The starting design, a 94-residue minibinder, lay against the chi subunit of DNA polymerase III from a Syntrophobacteraceae bacterium, making contact mainly through its fourth, fifth and sixth helices. Nothing here was measured: every structure and effect is a prediction.

Target: MTTTLLFIETRSADKRMVLCQQVERFYEKGQRVLVVTDSTLAAQHLDLMLWTFSQPSFIPHRVVAASLDTPLVEPVIVVPSPLVIHGYEVLVADSRVTLDFLQHFSTAVLFVLTDDPNQRQDSRLLWQGARDRGLALQHIPYSPGNSPRSS

Starting design: SDEEFEAALKEAGIDKEDYDNLSDEKKAAIKKVLDNLFGGDPNSEEGVQAFLDLLVKFFGMKPGSKRYEDQKEFLKQPYSFKSRLIFLQKLVEQ

Modelled complex:
Amino acid sequence: MTTTLLFIETRSADKRMVLCQQVERFYEKGQRVLVVTDSTLAAQHLDLMLWTFSQPSFIPHRVVAASLDTPLVEPVIVVPSPLVIHGYEVLVADSRVTLDFLQHFSTAVLFVLTDDPNQRQDSRLLWQGARDRGLALQHIPYSPGNSPRSS
Amino acid sequence: SDEEFEAALKEAGIDKEDYDNLSDEKKAAIKKVLDNLFGGDPNSEEGVQAFLDLLVKFFGMKPGSKRYEDQKEFLKQPYSFKSRLIFLQKLVEQ
Repeated sequence: MTTTLLFIETRSADKRMVLCQQVERFYEKGQRVLVVTDSTLAAQHLDLMLWTFSQPSFIPHRVVAASLDTPLVEPVIVVPSPLVIHGYEVLVADSRVTLDFLQHFSTAVLFVLTDDPNQRQDSRLLWQGARDRGLALQHIPYSPGNSPRSS
Repeated sequence: SDEEFEAALKEAGIDKEDYDNLSDEKKAAIKKVLDNLFGGDPNSEEGVQAFLDLLVKFFGMKPGSKRYEDQKEFLKQPYSFKSRLIFLQKLVEQ
């Protein structure tokens, strides 16, 4: 079991745009992506944002609120709570997640909010717990060029 | 009929004045998609193709790309209806 965790630094205001760009990145690699949120409203907001965040995005996706018996056709799904749905190897987390949940995926993308000291501390604790479990870790430092406002 | 089309615009959340102010090219594409959404089978080959043509022409989708083929499969699904309304509204706002 070798989950790779990517910790991406961003600002709170930019997180969801960077999240959509990461979904697009893994989708273009041919990988199937699960986006986890912590509420129906957050899932609905990301559902809309994934359709509209850039002019040629058009990534097919669906909000899924419960496990289904049938395979899903969509390369991307958005869940309003930590649901494990088979066939999705990449997690992108809009919300706080546990190590047990993220270990269901080959890759987990997590955000570190440089302007939120409490969330930043939560990220450090998650990093330490992941290292203690022997998970592969990568840290991507903040880059102003990746900000939606910079271009 | 004109009455049916105006009802389709309302169901799609498109203001008639905004529609009337669009180029003839955009009006024709929207009408073709709305006719399939509300007067035909939007998930048929014809309904799917009408929407894909709109995406290629006005949103820069590349025919034959991964996104194009994945979108074609998604548009066959009944729950794709919402996404089509989003893109129609987006086209009106361009």

The binder's Leu55, Phe59, Met61 and Phe87 gathered around the target's Phe58, while Phe74, Ser83, Ile86 and Phe87 covered the target's Trp51. Nearby, the binder's Arg67 and Asp70 made polar contacts. Each mutant was made from the best binder so far, the working design.

The first mutant was Q71M+F87W. Gln71 had only grazed the target's Trp51, Phe58 and Pro60, while Phe87 rested on both aromatic rings. The predictions made this mutant a winner, and it became the working design. Trp87 kept the old contacts, and Met71 settled against the residues glutamine had grazed. A flexible, nonpolar side chain plausibly suited that hydrophobic patch, though the mutations were not separated.

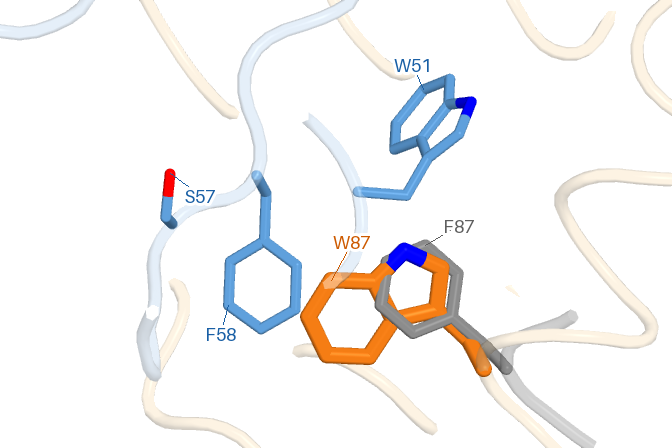
F87W beside target Trp51, Ser57 and Phe58, with the old side chain gray, the new one orange and target residues blue. These views use one predicted model apiece and draw its polar contacts as dashes; the text goes by what most predictions agree on, which may be fewer bonds.

F59Y+Y79D changed Phe59, which touched the target's Phe58, and Tyr79, which lay against its Arg62 and hydrogen-bonded to its Glu74. Applied to the working design, the pair disfavored predicted binding. Tyr59 added contact with target Gln55. Asp79 formed a salt bridge with Arg62 but lost Glu74, so charge pairing may have been a poor exchange for tyrosine's reach.

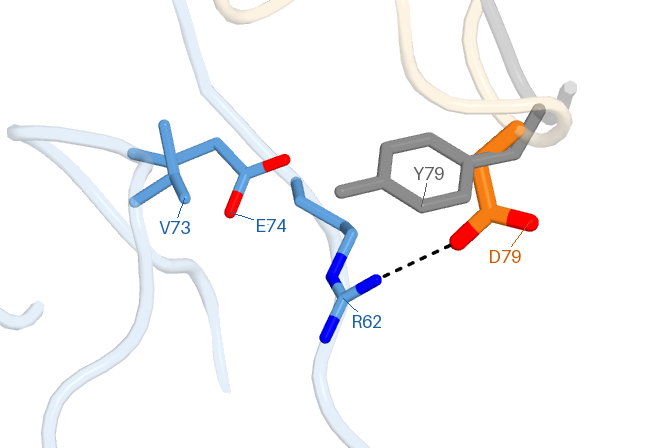
Y79D with target Arg62, Val73 and Glu74.

R67V+D70I removed Arg67's salt bridges to the target's Glu24 and Glu28, and Asp70's hydrogen bond to its Tyr27. Of the two designs, the better predicted binder was by far the working design. The mutant could not be placed reliably on the target. Neither branched, nonpolar side chain could have supplied those bonds, but their separate costs were unknown.

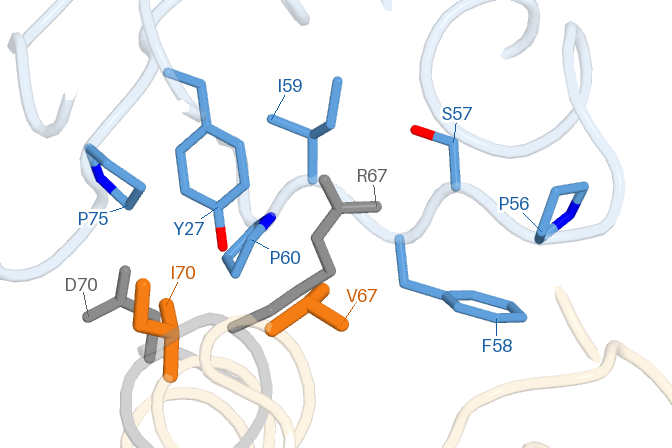
R67V+D70I near target Tyr27, Phe58 and Pro60.

M61F+S83N replaced Met61, on the target's Phe58, and Ser83, on its Trp51. With these mutations, predicted affinity slipped. Both new residues kept their partners, but the binder's Ile86 lost contact with Trp51, perhaps because the larger asparagine crowded the ring.

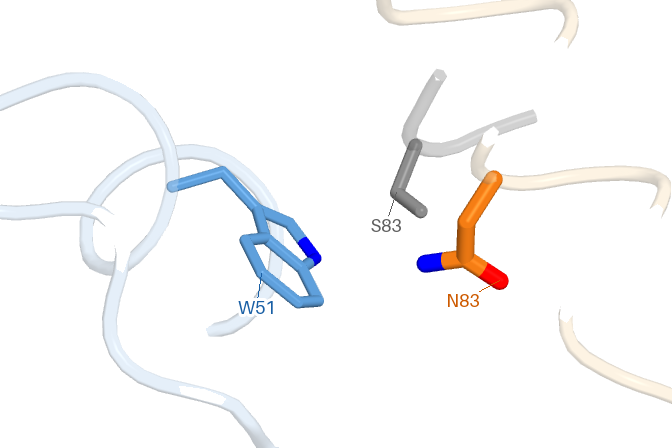
S83N beside target Trp51.

R67M+I86L altered the salt-bridging Arg67 together with Ile86, which touched the target's Leu48 and Trp51. Mutant and working design were predicted to bind about equally, so the working design stayed. Met67 lay against target Tyr27 and Phe58, and Leu86 against Trp51 and Thr52. The salt bridges appeared dispensable here, possibly because methionine preserved the packing of arginine's long stem.

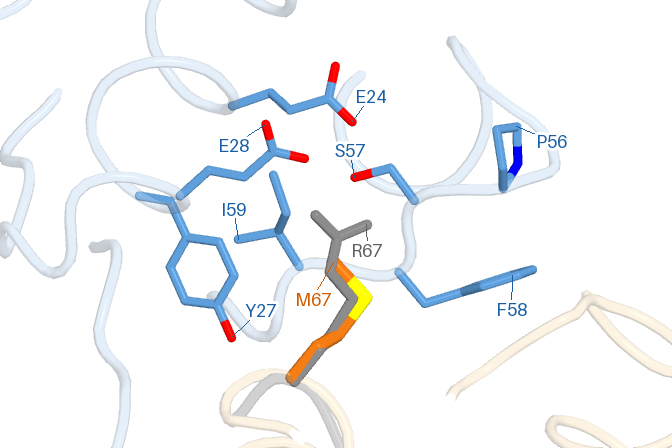
R67M with target Glu24, Tyr27, Glu28 and Phe58.

R84Q changed a residue in the sixth helix that had no lasting target contact. In this mutant, the modelled interaction was essentially preserved, and the mutation was not kept. Gln84 also stayed clear of the target, although the binder's Ser83 gained a hydrogen bond to target Trp51.

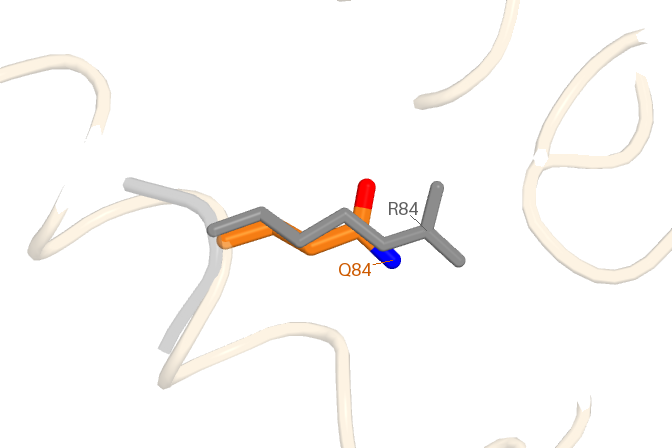
R84Q, with no target residue close enough to draw.

F59Q+K66N+M71E replaced Phe59 and Met71, both on the target's Phe58, and Lys66, which brushed its Tyr27, Gly30 and Pro75. The predictions made this a heavy loser, with no dependable binding arrangement. Putting an amide and a negative charge against the hydrophobic patch was the likely cause.

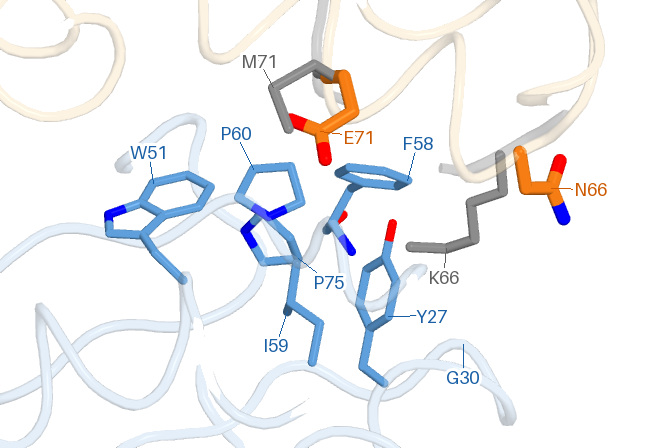
M71E and K66N overlaid on the working design's pose, near target Tyr27, Trp51, Phe58 and Pro60.

K66M+R67I+F74N changed the lightly engaged Lys66, the salt-bridging Arg67, and Phe74, which lay on the target's Trp51, Pro60 and Glu74. Together they disfavored modelled binding. Met66 and Ile67 both packed against target Tyr27, while Asn74 hydrogen-bonded to target Glu74 but left Trp51. Since the salt bridges had proved expendable once, losing the aromatic ring or introducing a branch at 67 seemed likelier explanations.

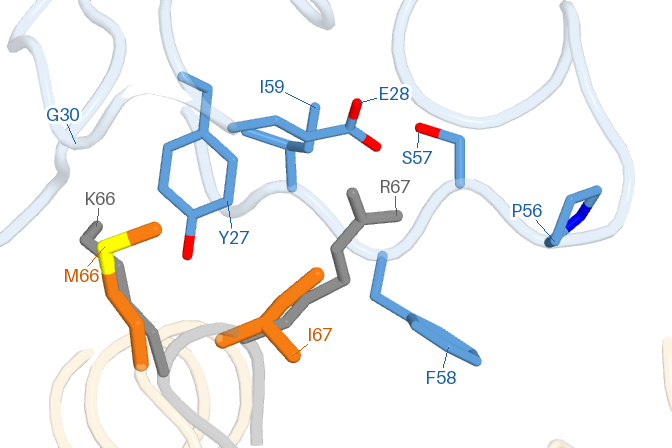
R67I and K66M near target Tyr27, Glu28, Gly30 and Phe58.

S1G+W87F changed the first residue, which had no steady target contact, and reverted Trp87, which touched the target's Trp51 and Phe58. Here the better predicted binder was the mutant, which became the working design. Phe87 held the same partners, and Ser83 gained a hydrogen bond to Trp51. The smaller ring probably fitted better, suggesting that Met71 had driven the earlier gain, although Gly1 could have contributed here.

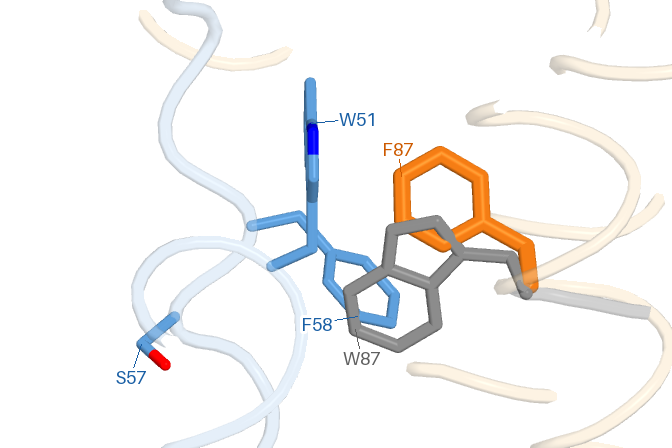
W87F beside target Trp51, Ser57 and Phe58.

R84Q was then made on this new background, where Arg84 again had no steady contact. Predicted affinity climbed sharply, and the mutation was kept. Gln84 remained off the interface, but the binder's Lys90 gained a hydrogen bond to the backbone of target Gln55. The effect was presumably indirect, and the contacts did not explain its size. The same mutation can thus behave differently in different backgrounds.

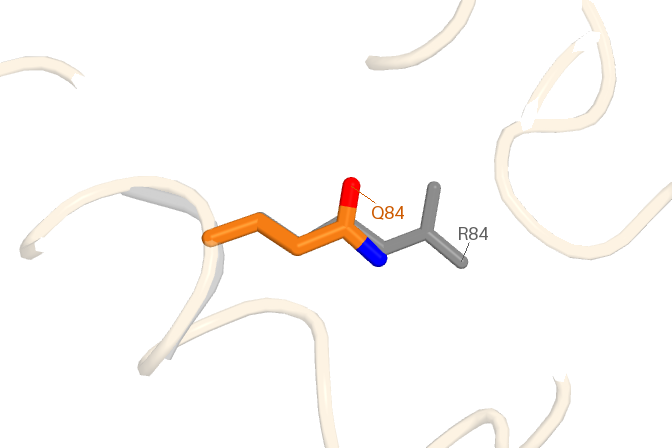
R84Q, with no target residue within drawing distance.

K90R replaced the lysine that hydrogen-bonded to the target's backbone at Trp51, Ser54, Gln55 and Ser57. The mutant was predicted to bind far more weakly than the working design. Of those bonds, Arg90 kept only the one to Trp51. The charge was unchanged, so shape probably mattered: lysine's compact amino group can sit among converging carbonyls where a broad, flat guanidinium may not.

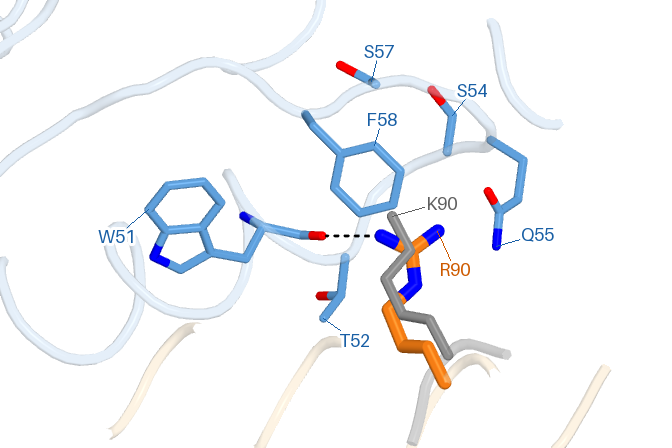
K90R with target Trp51, Ser54, Gln55 and Ser57.

R67H+D70N+K90N changed Arg67, paired with the target's glutamates, Asp70, bonded to its Tyr27, and the backbone-binding Lys90. The modelled interaction was greatly weakened, and no trustworthy pose emerged. Asparagine was probably too short to replace Lys90. Both mutants lacking Asp70 had also lost their pose, though neither isolated that position.

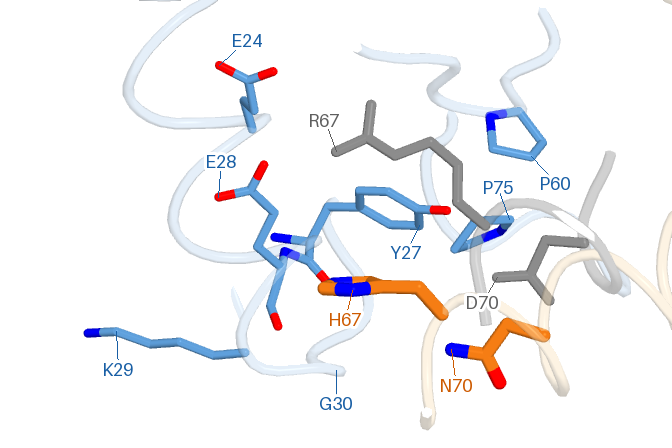
R67H and D70N near target Glu24, Tyr27, Glu28 and Pro60.

F59N+I86V shortened Phe59, now touching the target's Gln55 and Phe58, and Ile86, on its Leu48 and Trp51. By prediction, this pair lost by a wide margin. Asn59 retained only Phe58, and Val86 scarcely reached Leu48. The binder's Met61 left Phe58 and Lys90 lost some backbone bonds, suggesting that reduced nonpolar bulk loosened neighboring contacts too.

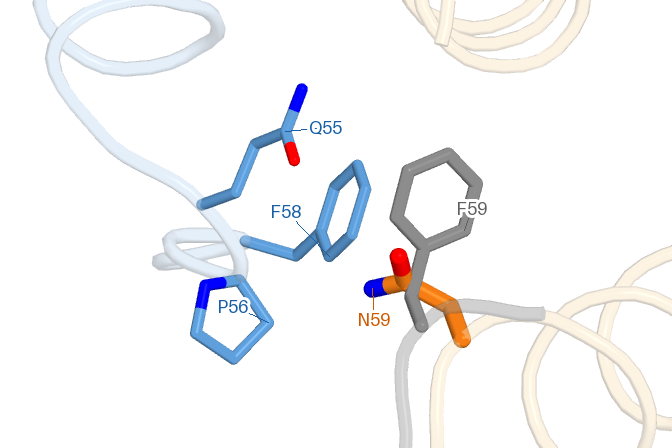
F59N with target Gln55, Pro56 and Phe58.

L55V+F74E+F87L changed Leu55, on the target's Phe58, and Phe74 and Phe87, both on its Trp51. The combination strongly disfavored predicted binding. Val55 lost contact, Leu87 kept its partners, and the binder's new Glu74 hydrogen-bonded to the backbone of target His61. New polar contacts apparently could not repay thinner packing and a charge beside Trp51.

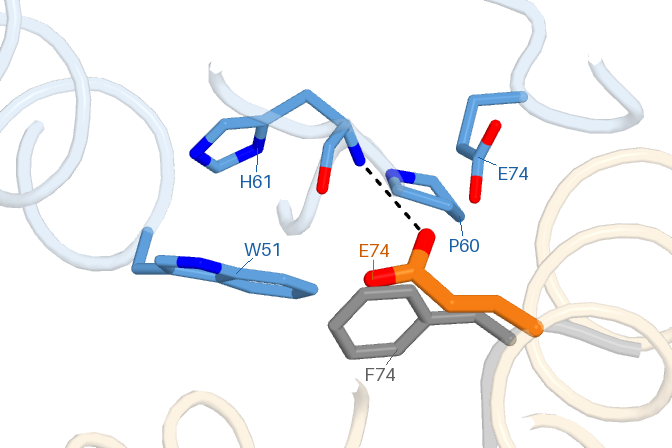
F74E with target Trp51, Pro60, His61 and Glu74.

K66L+S83V+I86Y replaced Lys66, against the target's Gly30, Ser83, hydrogen-bonded to its Trp51, and Ile86, on its Leu48 and Trp51. The working design remained the better predicted binder. Leu66 engaged target Tyr27, but Val83 could not make serine's bond, and Tyr86 touched Thr52 instead of the old partners. Lys90 again lost bonds, so extra bulk may have disturbed the fit around Trp51.

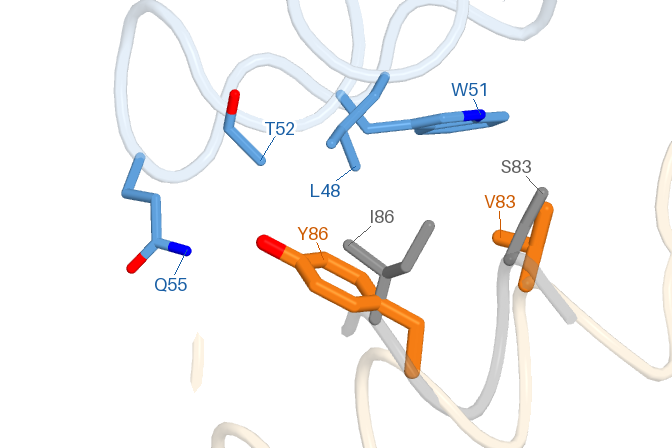
I86Y and S83V near target Leu48, Trp51 and Thr52.

K10E+F51M+E93K changed binder residues in the first, fourth and sixth helices, none in steady contact with the target. With these mutations, predicted affinity rose, and all were kept. The new residues also stayed off the interface. Arg67 gained a bond to the backbone of target Ser57 but left Phe58, and Asp70 reached target Pro75. These shifts did not clearly explain the gain.

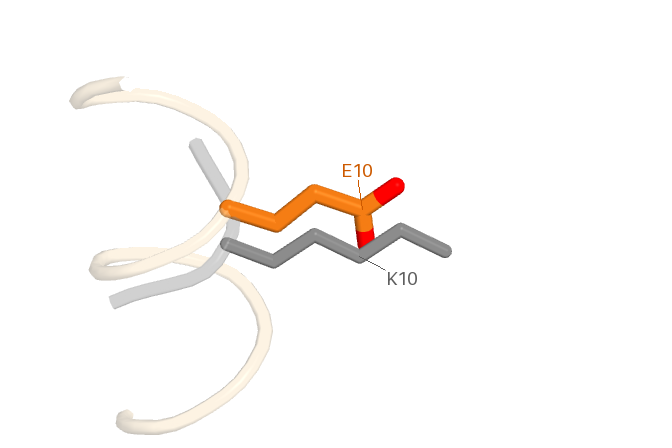
K10E, with no target residue near enough to show.

This mutant was the best overall, carrying S1G+K10E+F51M+Q71M+R84Q+E93K, and was predicted to bind far better than the starting design.

Final design: GDEEFEAALEEAGIDKEDYDNLSDEKKAAIKKVLDNLFGGDPNSEEGVQAMLDLLVKFFGMKPGSKRYEDMKEFLKQPYSFKSQLIFLQKLVKQ

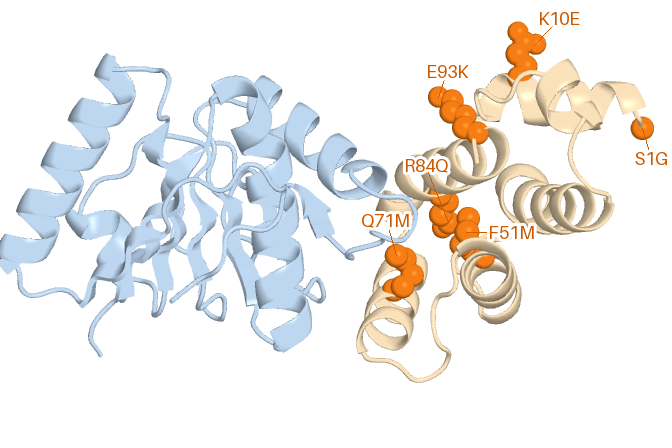
The final complex, with the target pale blue, the binder pale orange and side chains differing from the start as orange spheres.

The predictions favored a close, nonpolar cover over the target's Trp51, Phe58 and Pro60, supplied by the binder's Leu55, Phe59, Met61, Met71, Phe74, Ile86 and Phe87. Around it they favored a small hydroxyl at 83, tyrosine at 79 against target Arg62 and Glu74, aspartate at 70 for target Tyr27, and a long side chain at 67, not necessarily charged. The clearest preference was for lysine over arginine at 90, facing the target's backbone from Trp51 to Gln55. Mutants that shrank the cover, put polar groups into it or added bulk at 83 and 86 fared worse, though these lessons came from combined mutations. Positions off the interface also mattered, notably 84, where the predicted benefit of glutamine depended on the rest of the binder.